# Minibinder mutants against a bacterial RusA-like endodeoxyribonuclease

Target sequence: MPIIPFEFLISRRPVSLQAKPKGLNEWKNFVRSEAEKFWKGDSPIKVSYLQLTLVYICSDDSPPDTDNIIKPIQDALIGLVYEDDNLVLDVDSHRRFMSDPIDITNLPLLLREGAIIGEECVYVKVSESQPLEQYL

Starting binder sequence: GIEEATKEALRFIYGDVGEKGDFKNLFPVFYRVRKVFKDEIDEAEESGDYERARYVESKWEALFDYIFVEVRYYVRKAEQ

Predicted structure:
């Protein structure tokens, strides 16, 4: 079975890159521990170029900005999913409000099942990078 | 209260999702329902009524476990 695409769901408000170091480190440790539950590889990816995809379903109460949640999550996976984040060539990050309708029929299964949790969540996927023209 | 929130969740799952295919409102409905349970737990703990807090938590867990089965059924059906 291929190790990627690799998917997991974090059922907690993400911590912003702008947060104080202690809170940021605690968040990174939590992200890593959640990813470890689903990671099936014997070792981190060393040679494939990767895309990181994030979907943050947020509450209305002052959620972190879309760009500020990327790096803490990306960094948390270093040494677990991939050896170095220089392998991550593509990042795709989305934010949607939990209070708004979101059609789940064509969303990843983990995100669809997450809808009944009733809490903020971040869907995380690591997959192979595609040729540049596919992103444009 | 939590009794009304529970009824809302069940009516939504069987009616709106099961009969009408309304998958776009799963997030907002459960956000609202979960908030009712959380607020009652927080209020009970703040007042020192830990028996009430545990009761409300157990009712949420029962609702979640029950609905998770139903949501998986409807989600799988929608994939077809």
């Amino acid at each position: 079975m291929p190790i990627i695409p690799f998917e997991f769901l974090i059922s907690r408000r993400p911590v912003s890159l702008q947060a104080k170091p202690k809170g940021l480190n605690e968040w990174k440790n939590f992200v890593r521990s959640e990813a470890e539950k689903f990671w099936k590889g014997d070792s981190p990816i060393k040679v494939s170029y990767l895309q990181l995809t994030l979907v943050y379903i947020c509450s209305d109460d002052s959620p972190p900005d879309t760009d500020n949640i990327i790096k803490p999550i990306q960094d948390a996976l270093i040494g677990l999913v991939y050896e170095d984040d220089n392998l991550v060539l593509d990042v795709d990050s989305h934010r949607r409000f939990m209070s708004d309708p979101i059609d789940i029929t064509n969303l990843p299964l983990l995100l669809r099942e997450g809808a009944i949790i009733g809490e903020e969540c971040v869907y995380v996927k690591v997959s192979e990078s595609q040729p540049l023209e596919q992103y444009l | 209260g939590i009794e009304e929130a529970t009824k809302e969740a069940l009516r939504f799952i069987y009616g709106d999702v099961g009969e009408k295919g309304d998958f776009k409102n799963l997030f907002p409905v459960f956000y609202r329902v979960r908030k009712v349970f959380k607020d009652e737990i927080d209020e009970a703990e703040e007042s020192g009524d830990y028996e009430r807090a545990r009761y409300v938590e157990s009712k949420w867990e029962a609702l979640f476990d029950y609905i998770f089965v139903e949501v998986r059924y409807y989600v799988r059906k929608a994939e077809q």

The site on this RusA-like endodeoxyribonuclease runs from a loop at Met98–Leu107, through a helix carrying Arg112, Ala115, Ile116 and Ile117, to Gly118 and Glu119, with target Ile57 and Ser59 alongside. The 80-residue binder meets it with a loop and its second and third helices.

All structures and outcomes here are computed from models of the complex, not measured. Each mutant is built on, and compared with, the working design, meaning the best one so far.

## Mutant 1

In the variant with asparagine in place of Pro28 and glutamine in place of Tyr31, the predicted interaction with the target is greatly weakened. In the starting binder's second helix, Pro28 rests on target Ser99, Asp100 and Pro101, and Tyr31 on target Ser59, Met98 and Ser99. The mutant cannot be placed reliably. Trading rings for polar amides may remove useful packing, though neither mutation can be blamed alone.

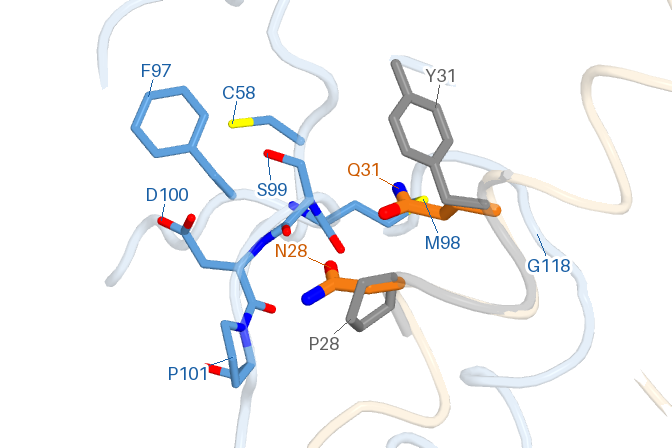
Asn28 and Gln31, laid onto the earlier pose near target Met98, Ser99 and Pro101, with old side chains gray, new ones orange and target residues blue. The close-ups each come from a single predicted structure, whose polar contacts are dashed; the text goes by what most predictions agree on, which may be fewer bonds.

## Mutant 2

With serine in place of Lys38, the target is predicted to be engaged about as well as by the working design. Lys38, in the second helix, forms a salt bridge with target Glu119, which the short serine only grazes. Elsewhere, binder Trp60 gains contact with target Ile117. The bridge appears dispensable, but with no improvement the lysine stays.

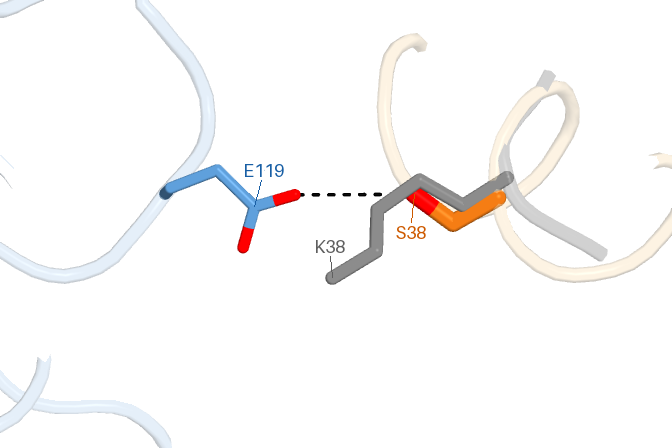
Serine in place of Lys38, beside target Glu119.

## Mutant 3

Tryptophan in place of Phe27 brings a loss in modelled complex formation. Phe27 reaches from the second helix into a hydrophobic pocket lined by target Ile57, Met98, Ile102, Ile104, Leu111 and Ala115. The mutant has no dependable bound model, so it is only an inference that the larger indole overfills this space.

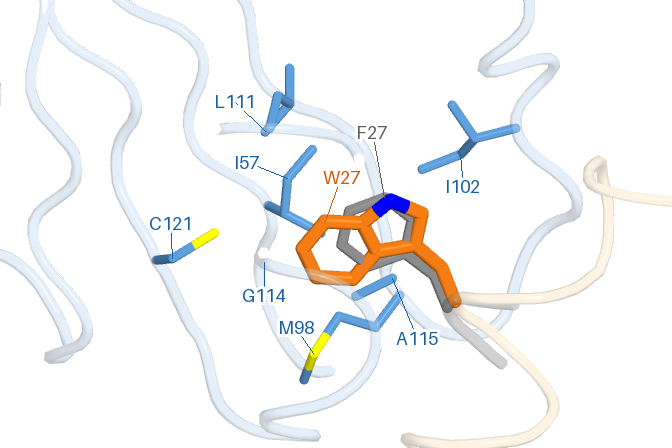
Tryptophan in place of Phe27, among target Ile57, Met98, Ile102, Leu111 and Ala115.

## Mutant 4

In the variant with isoleucine in place of Lys38, the computed interaction is much weaker. No trustworthy complex emerges. Losing the salt bridge to target Glu119 is not explanation enough, since serine is tolerated here. A hydrophobic, beta-branched side chain may suit neither the helix nor the charged neighbor.

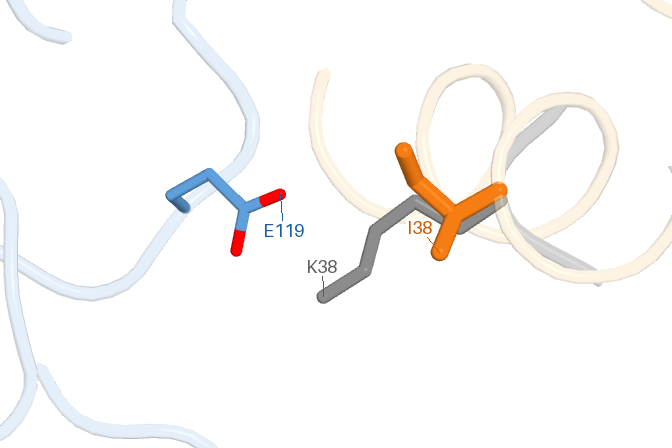
Isoleucine in place of Lys38, laid onto the earlier pose beside target Glu119.

## Mutant 5

With leucine in place of Arg34, predicted engagement is far worse than for the working design. Arg34, in the second helix, lies against target Gly118 and pairs with the carboxylate of Glu119. Leucine has neither the reach nor the charge for this, which may be why the mutant finds no convincing position on the target.

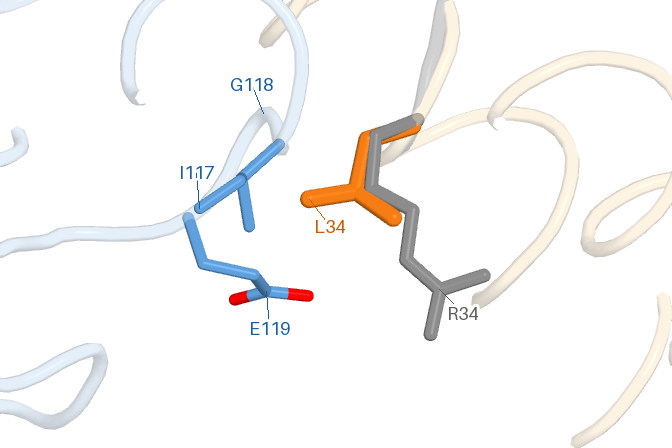
Leucine in place of Arg34, laid onto the earlier pose near target Ile117, Gly118 and Glu119.

## Mutant 6

Valine in place of Phe30 causes a large loss in predicted complex formation. The Phe30 ring extends from the second helix to cover target Ile116. The mutant's placement is uncertain, but valine is probably too short to do the same, and it is also less favorable in a helix.

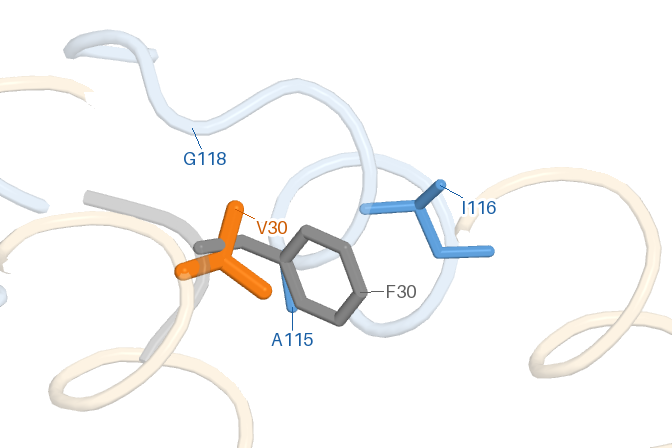
Valine in place of Phe30, near target Ala115, Ile116 and Gly118.

## Mutant 7

In the variant with leucine in place of Phe30 and tyrosine in place of Glu79, the modelled interaction is weakened. The pair removes both the ring over target Ile116 and the third-helix charge that bridges to target Arg112. Either could matter, and there is no reliable structure to show what the new side chains do.

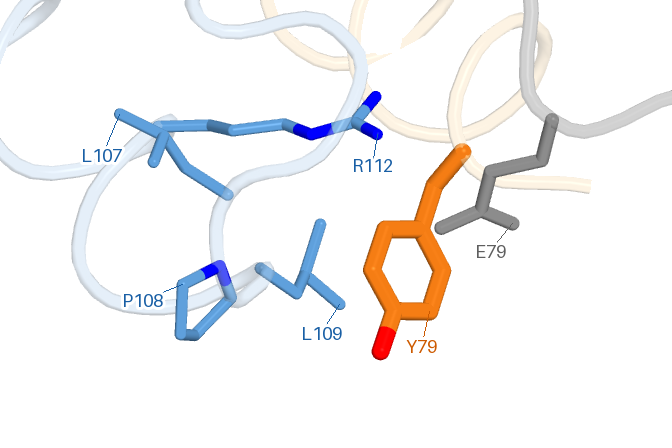
Tyrosine in place of Glu79, near target Leu107, Pro108, Leu109 and Arg112.

## Mutant 8

With histidine in place of Tyr31, the target is expected to be engaged less well than by the working design. The bound arrangement is unresolved. The smaller, more polar ring plausibly covers target Ser59, Met98 and Ser99 less effectively, a reading that also fits the glutamine in mutant 1. The starting binder remains the working design.

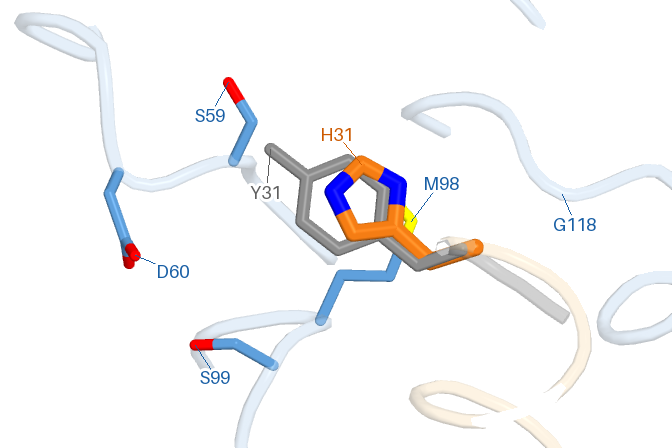
Histidine in place of Tyr31, near target Ser59, Met98 and Ser99.

## Mutant 9

Serine in place of Ile67 gives a large gain in computed complex formation, and is carried forward. Both side chains at this third-helix position only brush target Ile116, so direct contact does not explain the result.

Elsewhere, binder Phe23 gains a backbone hydrogen bond with target Ile104, Phe27 meets target Gly114, and Trp60 meets target Ile117. Binder Lys24 and Pro28 leave target Pro101, and Tyr31 leaves target Ser99. Removing bulk may let the binder settle differently on the site.

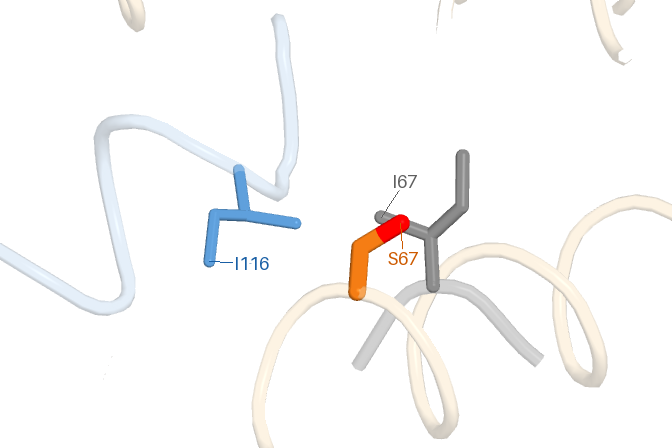
Serine in place of Ile67, near target Ile116.

## Mutant 10

In the variant with valine in place of Leu26 and lysine in place of Glu79, the predicted interaction is strengthened, and both mutations are kept. Val26, in the second helix, retains leucine's contact with target Ile104 and adds Ala115. Lys79 gives up the salt bridge to target Arg112 for hydrogen bonds to target Asn106 and the Thr105 backbone. Binder Phe27 and Phe68 lose touch with target Gly114 and Ile116, respectively. The benefit could come from either mutation or both.

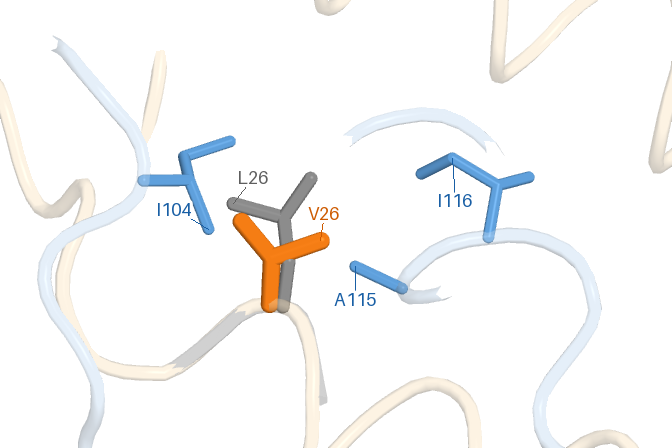
Valine in place of Leu26, near target Ile104, Ala115 and Ile116.

## Mutant 11

With histidine in place of Lys24, modelled engagement roughly matches that of the working design, which keeps its lysine. Either loop residue touches target Asp103 and makes a backbone-to-backbone hydrogen bond with Ile102. That bond needs no particular side chain, which probably explains the tolerance.

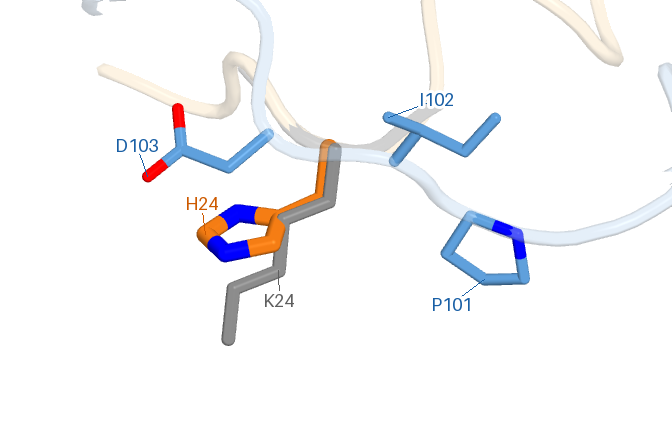
Histidine in place of Lys24, beside target Pro101, Ile102 and Asp103.

## Mutant 12

Methionine in place of Val26, with tyrosine in place of Phe64, means a loss for predicted complex formation. Met26 holds target Ile104 but not Ala115. In the third helix, Tyr64 holds target Ile116 and Ile117 but not Glu113. Binder Lys38 gains a salt bridge to target Glu119 amid other shifts, apparently without compensating. Poorer packing is a plausible cause, but the two effects cannot be separated.

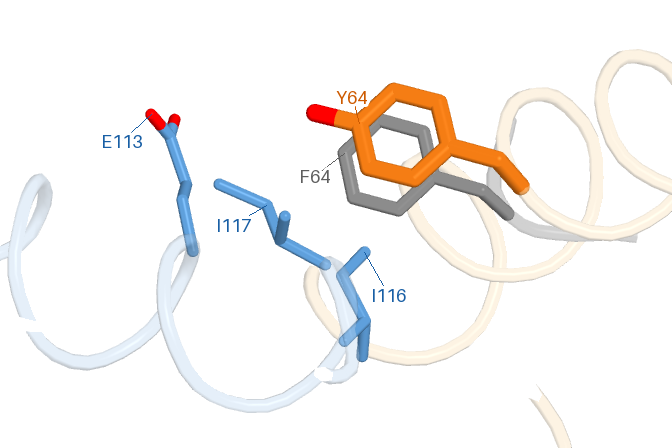
Tyrosine in place of Phe64, near target Glu113, Ile116 and Ile117.

## Mutant 13

In the variant with glutamate in place of Arg72, the computed interaction is stronger, making this the working design. The third-helix residue still lies against target Leu109 and now forms a salt bridge with Arg112, whose earlier partner was binder Glu79. Reversing a positive charge near that arginine probably accounts for the gain. Binder Pro28 also shifts from target Ser99 and Asp100 to Met98, and binder Tyr31 reaches target Glu119.

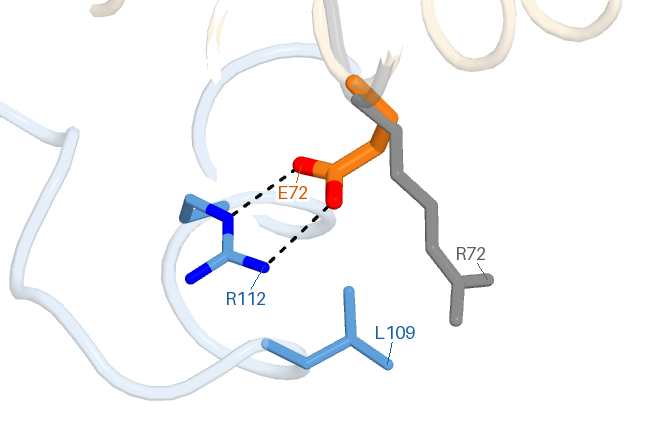
Glutamate in place of Arg72, near target Leu109 and Arg112.

## Mutant 14

With lysine in place of Phe64, the target is predicted to be engaged about as well as before, and the mutation is not kept. Lysine retains target Ile117 but gives up Glu113 and Ile116, while binder Arg34 regains packing against target Glu119. A ring seems unnecessary here, perhaps because lysine's aliphatic stem covers Ile117 adequately.

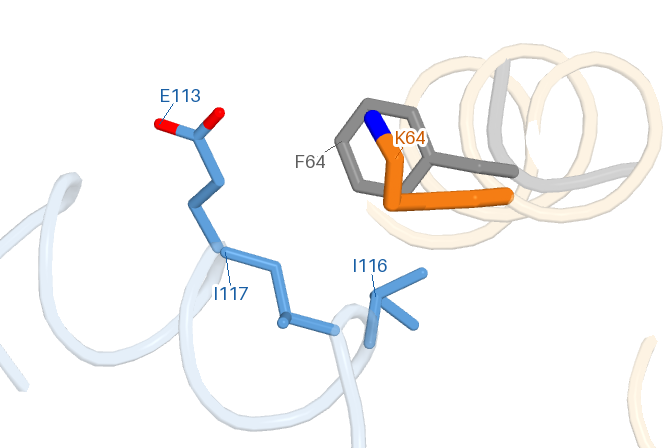
Lysine in place of Phe64, near target Glu113, Ile116 and Ile117.

## Mutant 15

Glutamine in place of Phe30 leads to a loss in modelled complex formation. Glutamine still touches target Ile116, and even adds a hydrogen bond to its backbone and a contact with Ala115. Binder Tyr31 and Lys38, however, lose packing against target Glu119. Together with mutants 6 and 7, this suggests that a broad nonpolar ring is worth more here than an extra polar bond.

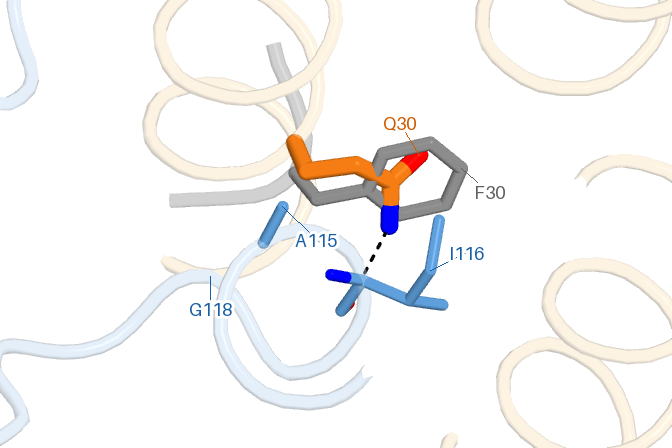
Glutamine in place of Phe30, near target Ala115, Ile116 and Gly118.

## Mutant 16

In the variant with arginine in place of Lys38, the predicted interaction is essentially preserved. Arginine maintains the salt bridge with target Glu119, though not the packing against it. The position appears to accept polar side chains of quite different lengths, and the lysine stays.

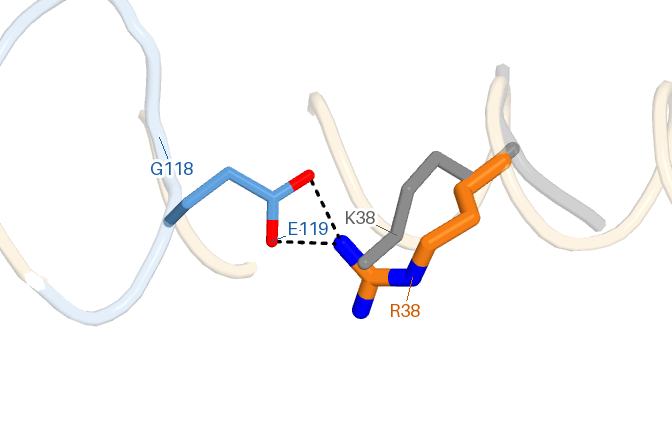
Arginine in place of Lys38, near target Gly118 and Glu119.

## Mutant 17

With valine in place of Phe27, computed engagement is worse than for the working design. Valine still touches target Met98, Ile102 and Ala115, but falls short of target Ile57, Ile104 and Leu111. It probably underfills the pocket, and since tryptophan also fares worse, phenylalanine looks close to the preferred size.

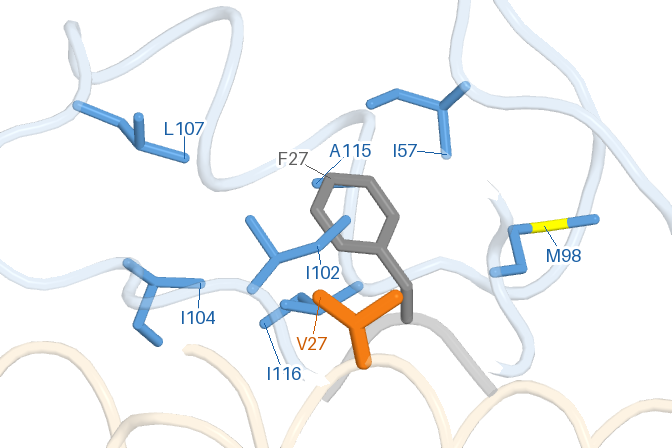
Valine in place of Phe27, among target Ile57, Met98, Ile102, Ile104 and Ala115.

## The best design and what the target favors

The best design is mutant 13, which carries Val26, Ser67, Glu72 and Lys79. Its interface is modelled with confidence, and its predicted binding ranks far above that of the start.

Final binder sequence: GIEEATKEALRFIYGDVGEKGDFKNVFPVFYRVRKVFKDEIDEAEESGDYERARYVESKWEALFDYSFVEVEYYVRKAKQ

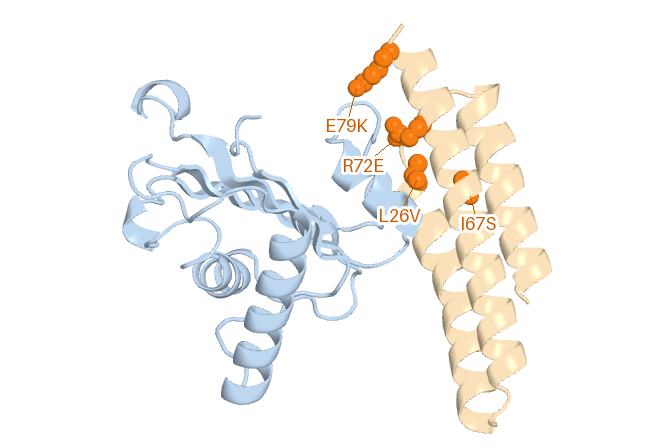
The whole final complex, with the target pale blue, the binder pale orange and side chains that differ from the start as orange spheres.

The predictions favor an aromatic center on the binder's second helix: Phe27 in the target's hydrophobic pocket, Phe30 over target Ile116, and Tyr31 against target Ser59 and Met98. Beside it, the loop backbone at binder positions 23 and 24 hydrogen-bonds to target Ile104 and Ile102.

Around that center they favor complementary charges, with Arg34 facing target Glu119 and Glu72 facing target Arg112. Serine is strongly preferred to isoleucine at binder position 67, apparently for indirect reasons. Val26 and Lys79 are supported only as a pair, and Lys79 sits near the like charge of target Arg112. There is more latitude at binder position 24, which accepts histidine, at 38, which accepts serine or arginine, and at 64, which accepts lysine.

The models argue against resizing Phe27, replacing the rings of Phe30 or Tyr31 with smaller or more polar groups, and putting leucine at binder position 34 or isoleucine at 38, next to target Glu119.